Side-chain replacements in a minibinder against an HTH arsR-type domain-containing protein

The target is an HTH arsR-type domain-containing protein from Actinomycetes.

Target sequence: MRALASGVRLRIIRLTHATALTNKELAQRLGRDPATTLHHVRKLVDAGFLRPEPARRGTRGAKEIPYRSTGLSWRLDTGHEPDVDEALLEAFLAEVAEAGVRNVEQWRLVAQVPSERREEFRRRLQDLLEEFADEPIDADADRTAVYVALYPGS

Starting binder sequence: HETFDELLEKNPKYYNFLLDFNKIFYDRFKEASGGDPKLLKKFDKMFLRVAQRIVAEDEDLDEDERFFKVHGILEKEFAKFKKRVLQ

Every structure and outcome here is a computed prediction, and none has been checked by experiment.

1. With the starting binder as the baseline, what does F68L in helix 4 do? Result: The design ranks far lower. F68 rests against the target's H39, and with leucine there the binder cannot be placed reliably on the target. Losing the contact between the two rings may be responsible, but a single replacement cannot establish that.

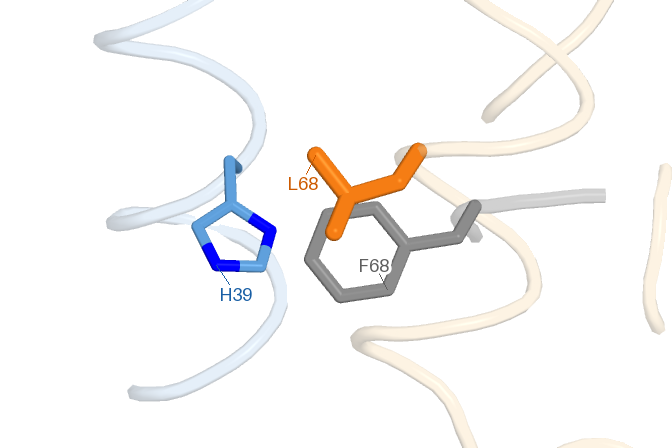
F68L beside target H39, with the old side chain in gray, the new one in orange and the target in blue. These views use one predicted model apiece and draw its polar contacts as dashes; some don't hold up in repeat predictions, and the text doesn't count them.

2. What about the same exchange in helix 2, F21L? Result: Predicted binding is weaker, and the baseline stays. F21 lies against the target's L38, while the leucine design has no dependable bound arrangement. Leucine is hydrophobic too, but it may be too small to fill the space of the ring.

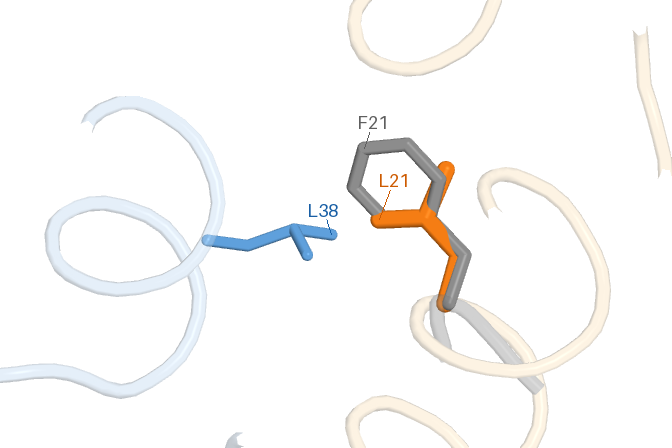
F21L overlaid on the baseline pose, near target L38.

3. How does F17L, also in helix 2, fare? Result: It comes out ahead in the prediction and becomes the baseline. L17 lies against the target's R42, as F17 did. Elsewhere, binder D64 gains a hydrogen bond to target H39, and binder E63 is no longer near the like-charged target D46. Binder D5 loses its salt bridge to target K63, and binder D20 its packing against target Y67. The smaller side chain may let helix 4 settle more favorably.

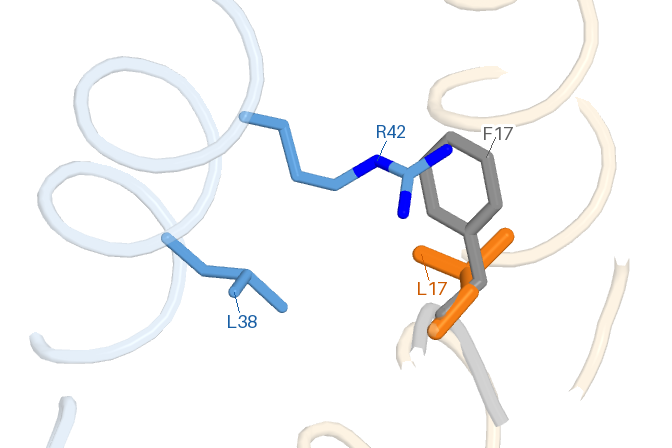
F17L with target L38 and R42.

4. With L17 carried forward, what follows from F21M? Result: The predicted effect is strongly negative. The phenylalanine contact with target L38 gives way to an uncertain placement of the whole binder. A flexible methionine is probably a poor substitute for a flat, rigid ring here.

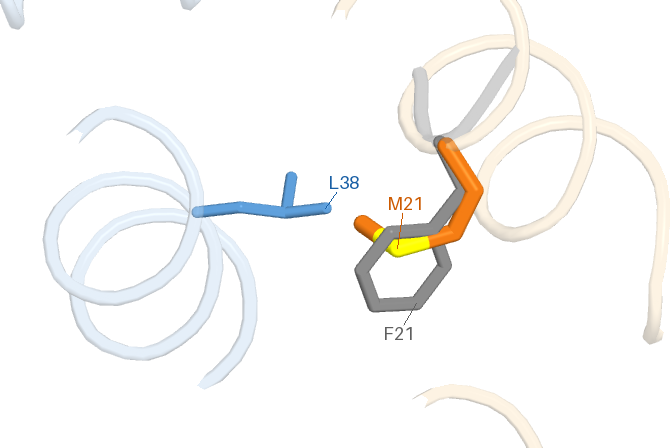
F21M overlaid on the baseline pose, near target L38.

5. Where does L19Y, in helix 2, rank? Result: It ranks far below the baseline. Tyrosine touches the target's K63 and I65 just as leucine does, so the contacts do not explain the drop. The bulkier ring may fit this surface less well.

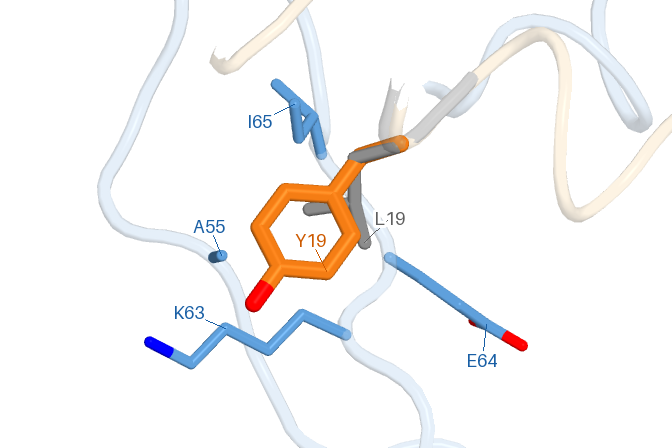
L19Y among target A55, K63, E64 and I65.

6. What happens when D27E lengthens an acidic side chain in helix 2? Result: Predicted binding is much weaker. D27 forms a salt bridge with the target's K24, whereas the glutamate design yields no trustworthy complex. The charge is unchanged, which suggests that the reach of the side chain matters.

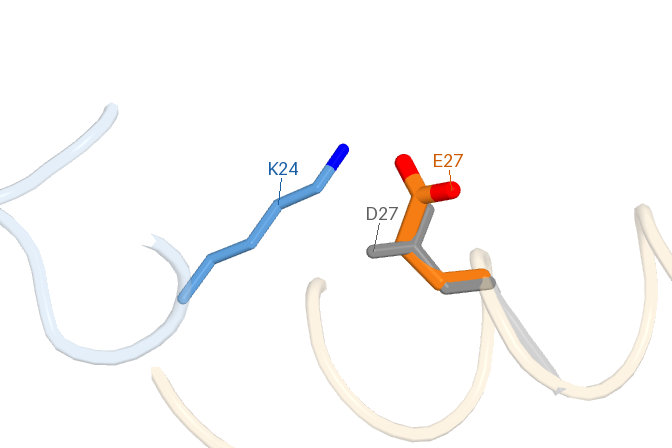
D27E beside target K24.

7. How does the prediction respond to I24D in helix 2? Result: The design comes out far behind. I24 sits against the target's P34 and L38, and with aspartate the binder's position becomes uncertain. Burying a charge against these nonpolar residues is likely to be costly.

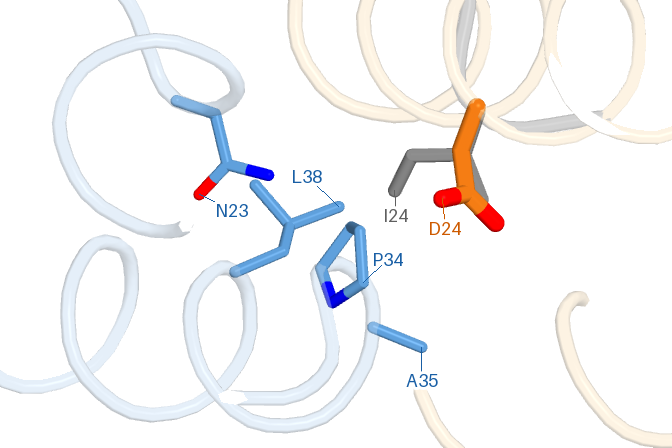
I24D overlaid on the baseline pose, with target N23, P34, A35 and L38.

8. What does L19M do? Result: The predicted effect is negative, so leucine stays. Methionine keeps the contacts with target K63 and I65, and binder D20 regains its packing against target Y67. These contacts offer no clear cause, though an unbranched chain may pay more to hold a single shape.

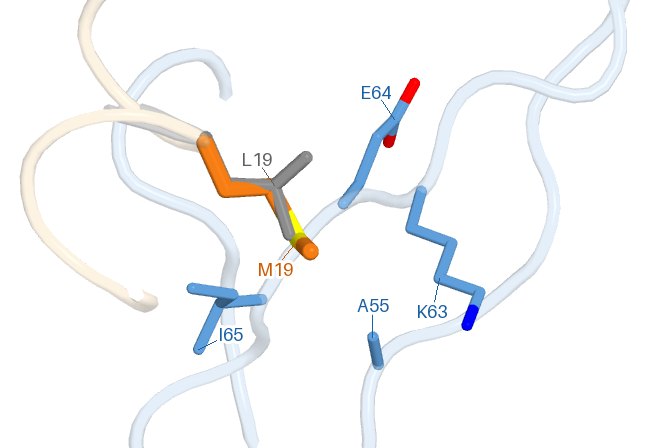
L19M among target A55, K63, E64 and I65.

9. And Y26R, further along helix 2? Result: This design ranks much lower. Y26 lies against the target's R60, which the new arginine only grazes. Binder D5 pairs with target K63, and binder D20 and K23 meet target Y67 and E64 respectively, but binder D64 loses its hydrogen bond to target H39. An aromatic face plausibly suits R60 better than another positive charge does.

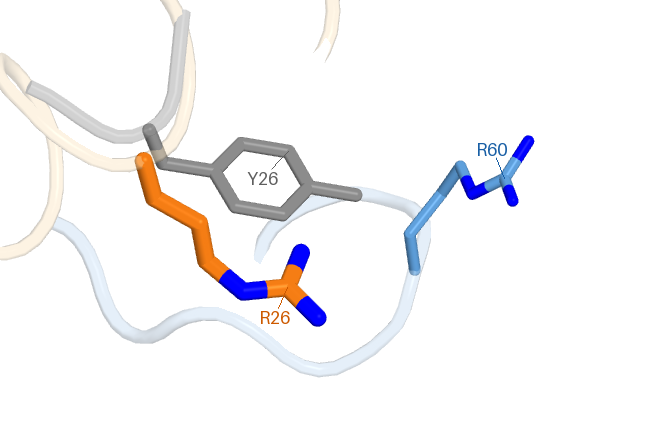
Y26R beside target R60.

10. Back in helix 4, what comes of F68T? Result: The ranking is about level, and F68 is retained. Threonine gives up the contact with target H39 and finds no lasting partner, while binder E63 comes against target D46. The ring therefore seems dispensable on this baseline. The contacts leave open why leucine fares so differently, although that design also differs in having F17.

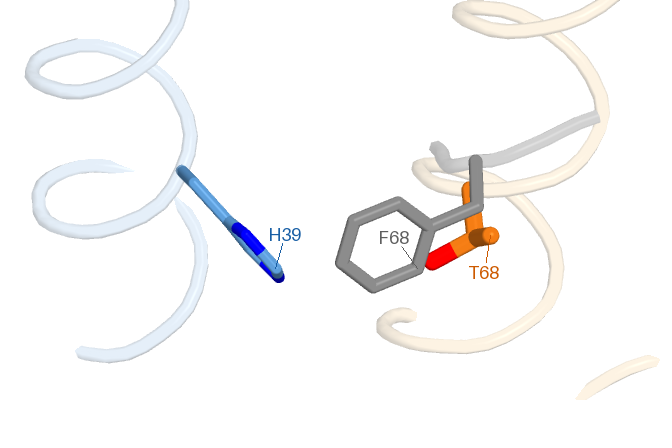
F68T beside target H39.

11. What is the effect of a larger ring, F21W? Result: Predicted binding is far weaker. Where phenylalanine meets target L38, tryptophan leaves the binder without a well-defined docking position. Leucine, methionine and tryptophan all fall behind, suggesting a space closely matched to phenylalanine.

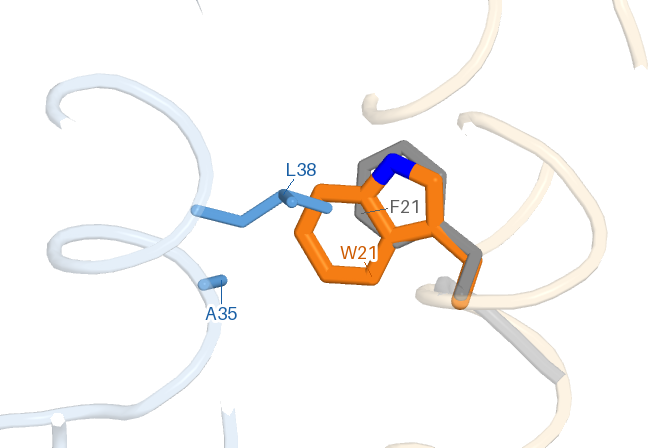
F21W overlaid on the baseline pose, with target A35 and L38.

12. How does the polar replacement L19Q compare? Result: It comes out well behind in the prediction, by a large margin. Leucine lies against target K63 and I65, but no reliable complex emerges with glutamine. An amide is probably ill suited to the hydrocarbon surface of those side chains.

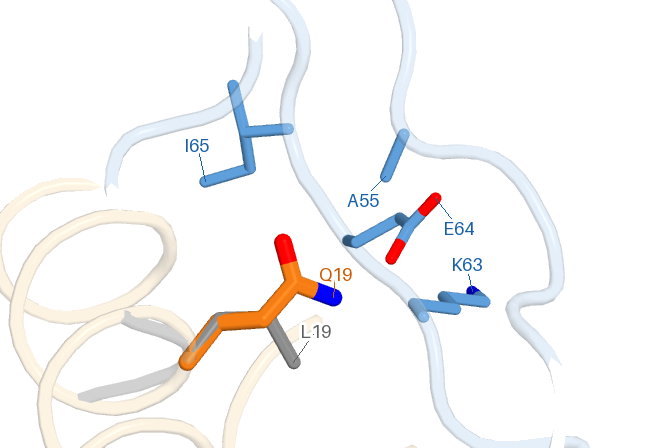
L19Q overlaid on the baseline pose, with target A55, K63, E64 and I65.

13. What does K23N, in helix 2, change? Result: The predicted effect is positive, and this design becomes the baseline. Binder K23 holds a positive charge close to the target's K24. Asparagine removes that charge and forms hydrogen bonds to target R60 and the backbone of target K63. Both the relief of repulsion and the new bonds may contribute.

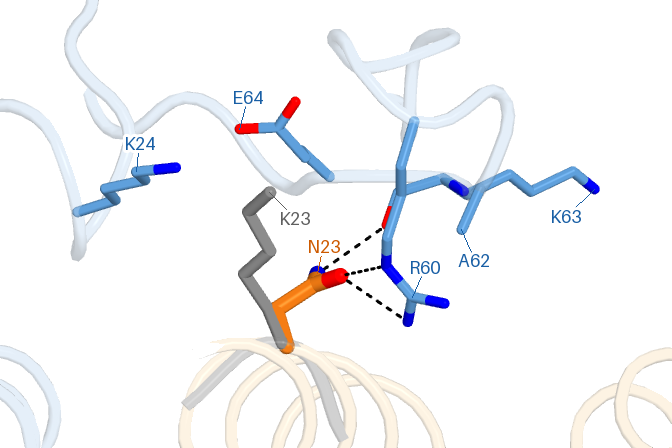
K23N with target K24, R60, A62, K63 and E64.

14. With L17 and N23 in place, how does L19I fare? Result: Predicted binding is stronger, and the replacement joins the baseline. Isoleucine keeps leucine's contacts with target K63 and I65 and also reaches E64. Binder D5 and E9 gain salt bridges to target R57 and K63 respectively, and binder Y15 meets target A55. Set beside tyrosine, methionine and glutamine, this suggests a preference for a compact, branched, nonpolar side chain.

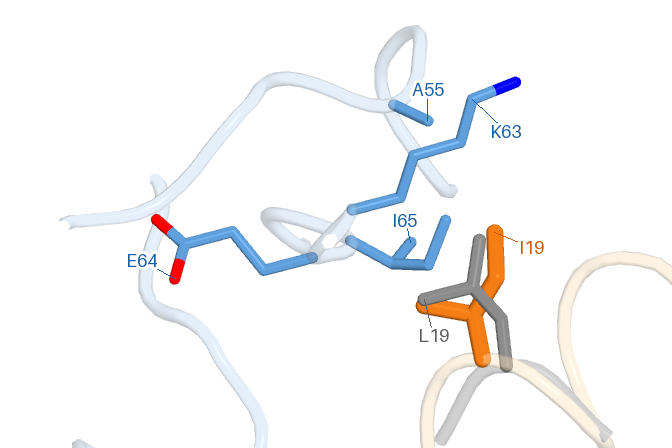
L19I among target A55, K63, E64 and I65.

15. What about N16I, a helical turn away? Result: The prediction is essentially unchanged, and N16 stays. Asparagine touches target I65, and isoleucine touches both I65 and P52. Added nonpolar contact does not necessarily raise a design's rank.

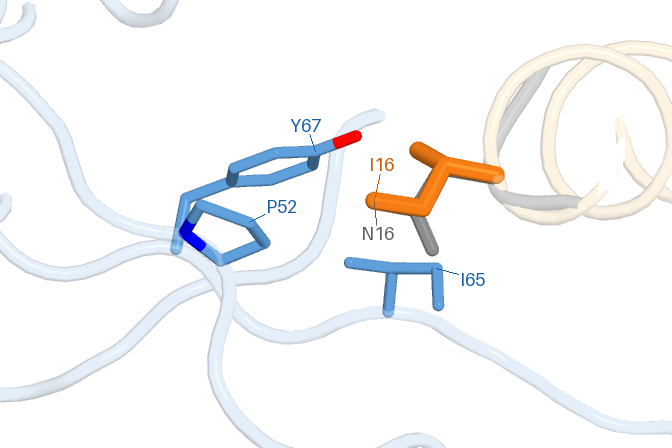
N16I with target P52, I65 and Y67.

16. What does D5P do in helix 1? Result: The design ranks about the same, and the baseline keeps D5. Proline gives up the salt bridge to target R57 and makes no persistent contact of its own. That bridge probably contributes little.

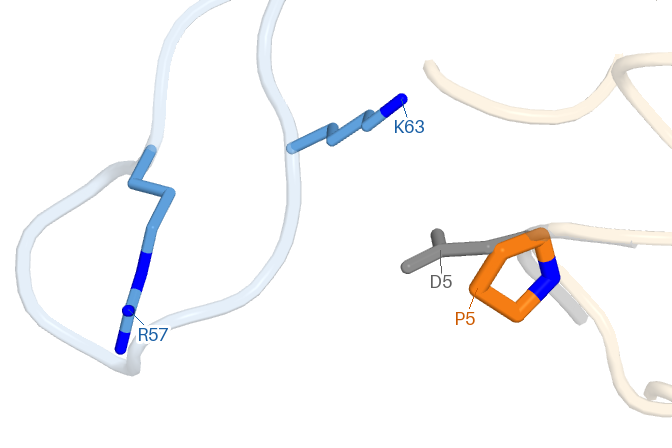
D5P with target R57 and K63.

The best design overall carries F17L, L19I and K23N. It ranks far higher than the start, and its interface is predicted with confidence.

Final binder sequence: HETFDELLEKNPKYYNLLIDFNNIFYDRFKEASGGDPKLLKKFDKMFLRVAQRIVAEDEDLDEDERFFKVHGILEKEFAKFKKRVLQ

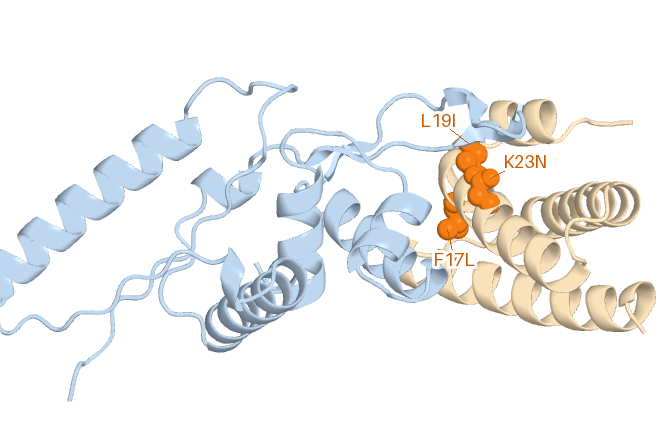
The final complex, with the target in pale blue, the binder in pale orange and the side chains changed by F17L, L19I and K23N as orange spheres.

So what does this target want from a binder? The predictions favor an interface carried by helix 2 and supported by helix 4. Around the target's L38 and P34, they favor phenylalanine at binder position 21 and a nonpolar residue such as isoleucine at 24. Leucine is preferred to phenylalanine at 17, against target R42, and isoleucine does best at 19, along target K63 to I65. Near target R60 and K24, they favor a neutral hydrogen-bonding asparagine at 23, tyrosine at 26 and the short acid aspartate at 27.

In the modelled complex, binder D20 also hydrogen-bonds to target Y67, binder F67 covers target L38, H39 and R42, and binder E63 and D64 pair with target R42 and K43, though no replacement tests these positions. Binder positions 5 and 16 tolerate the replacements tried, and the evidence at 68 is mixed.

The predictions disfavor a charge at binder position 24, positive side chains at 23 and 26, a longer acid at 27, and bulky, flexible or polar residues at 19. At 21, they count against both smaller and larger hydrophobic substitutes for phenylalanine.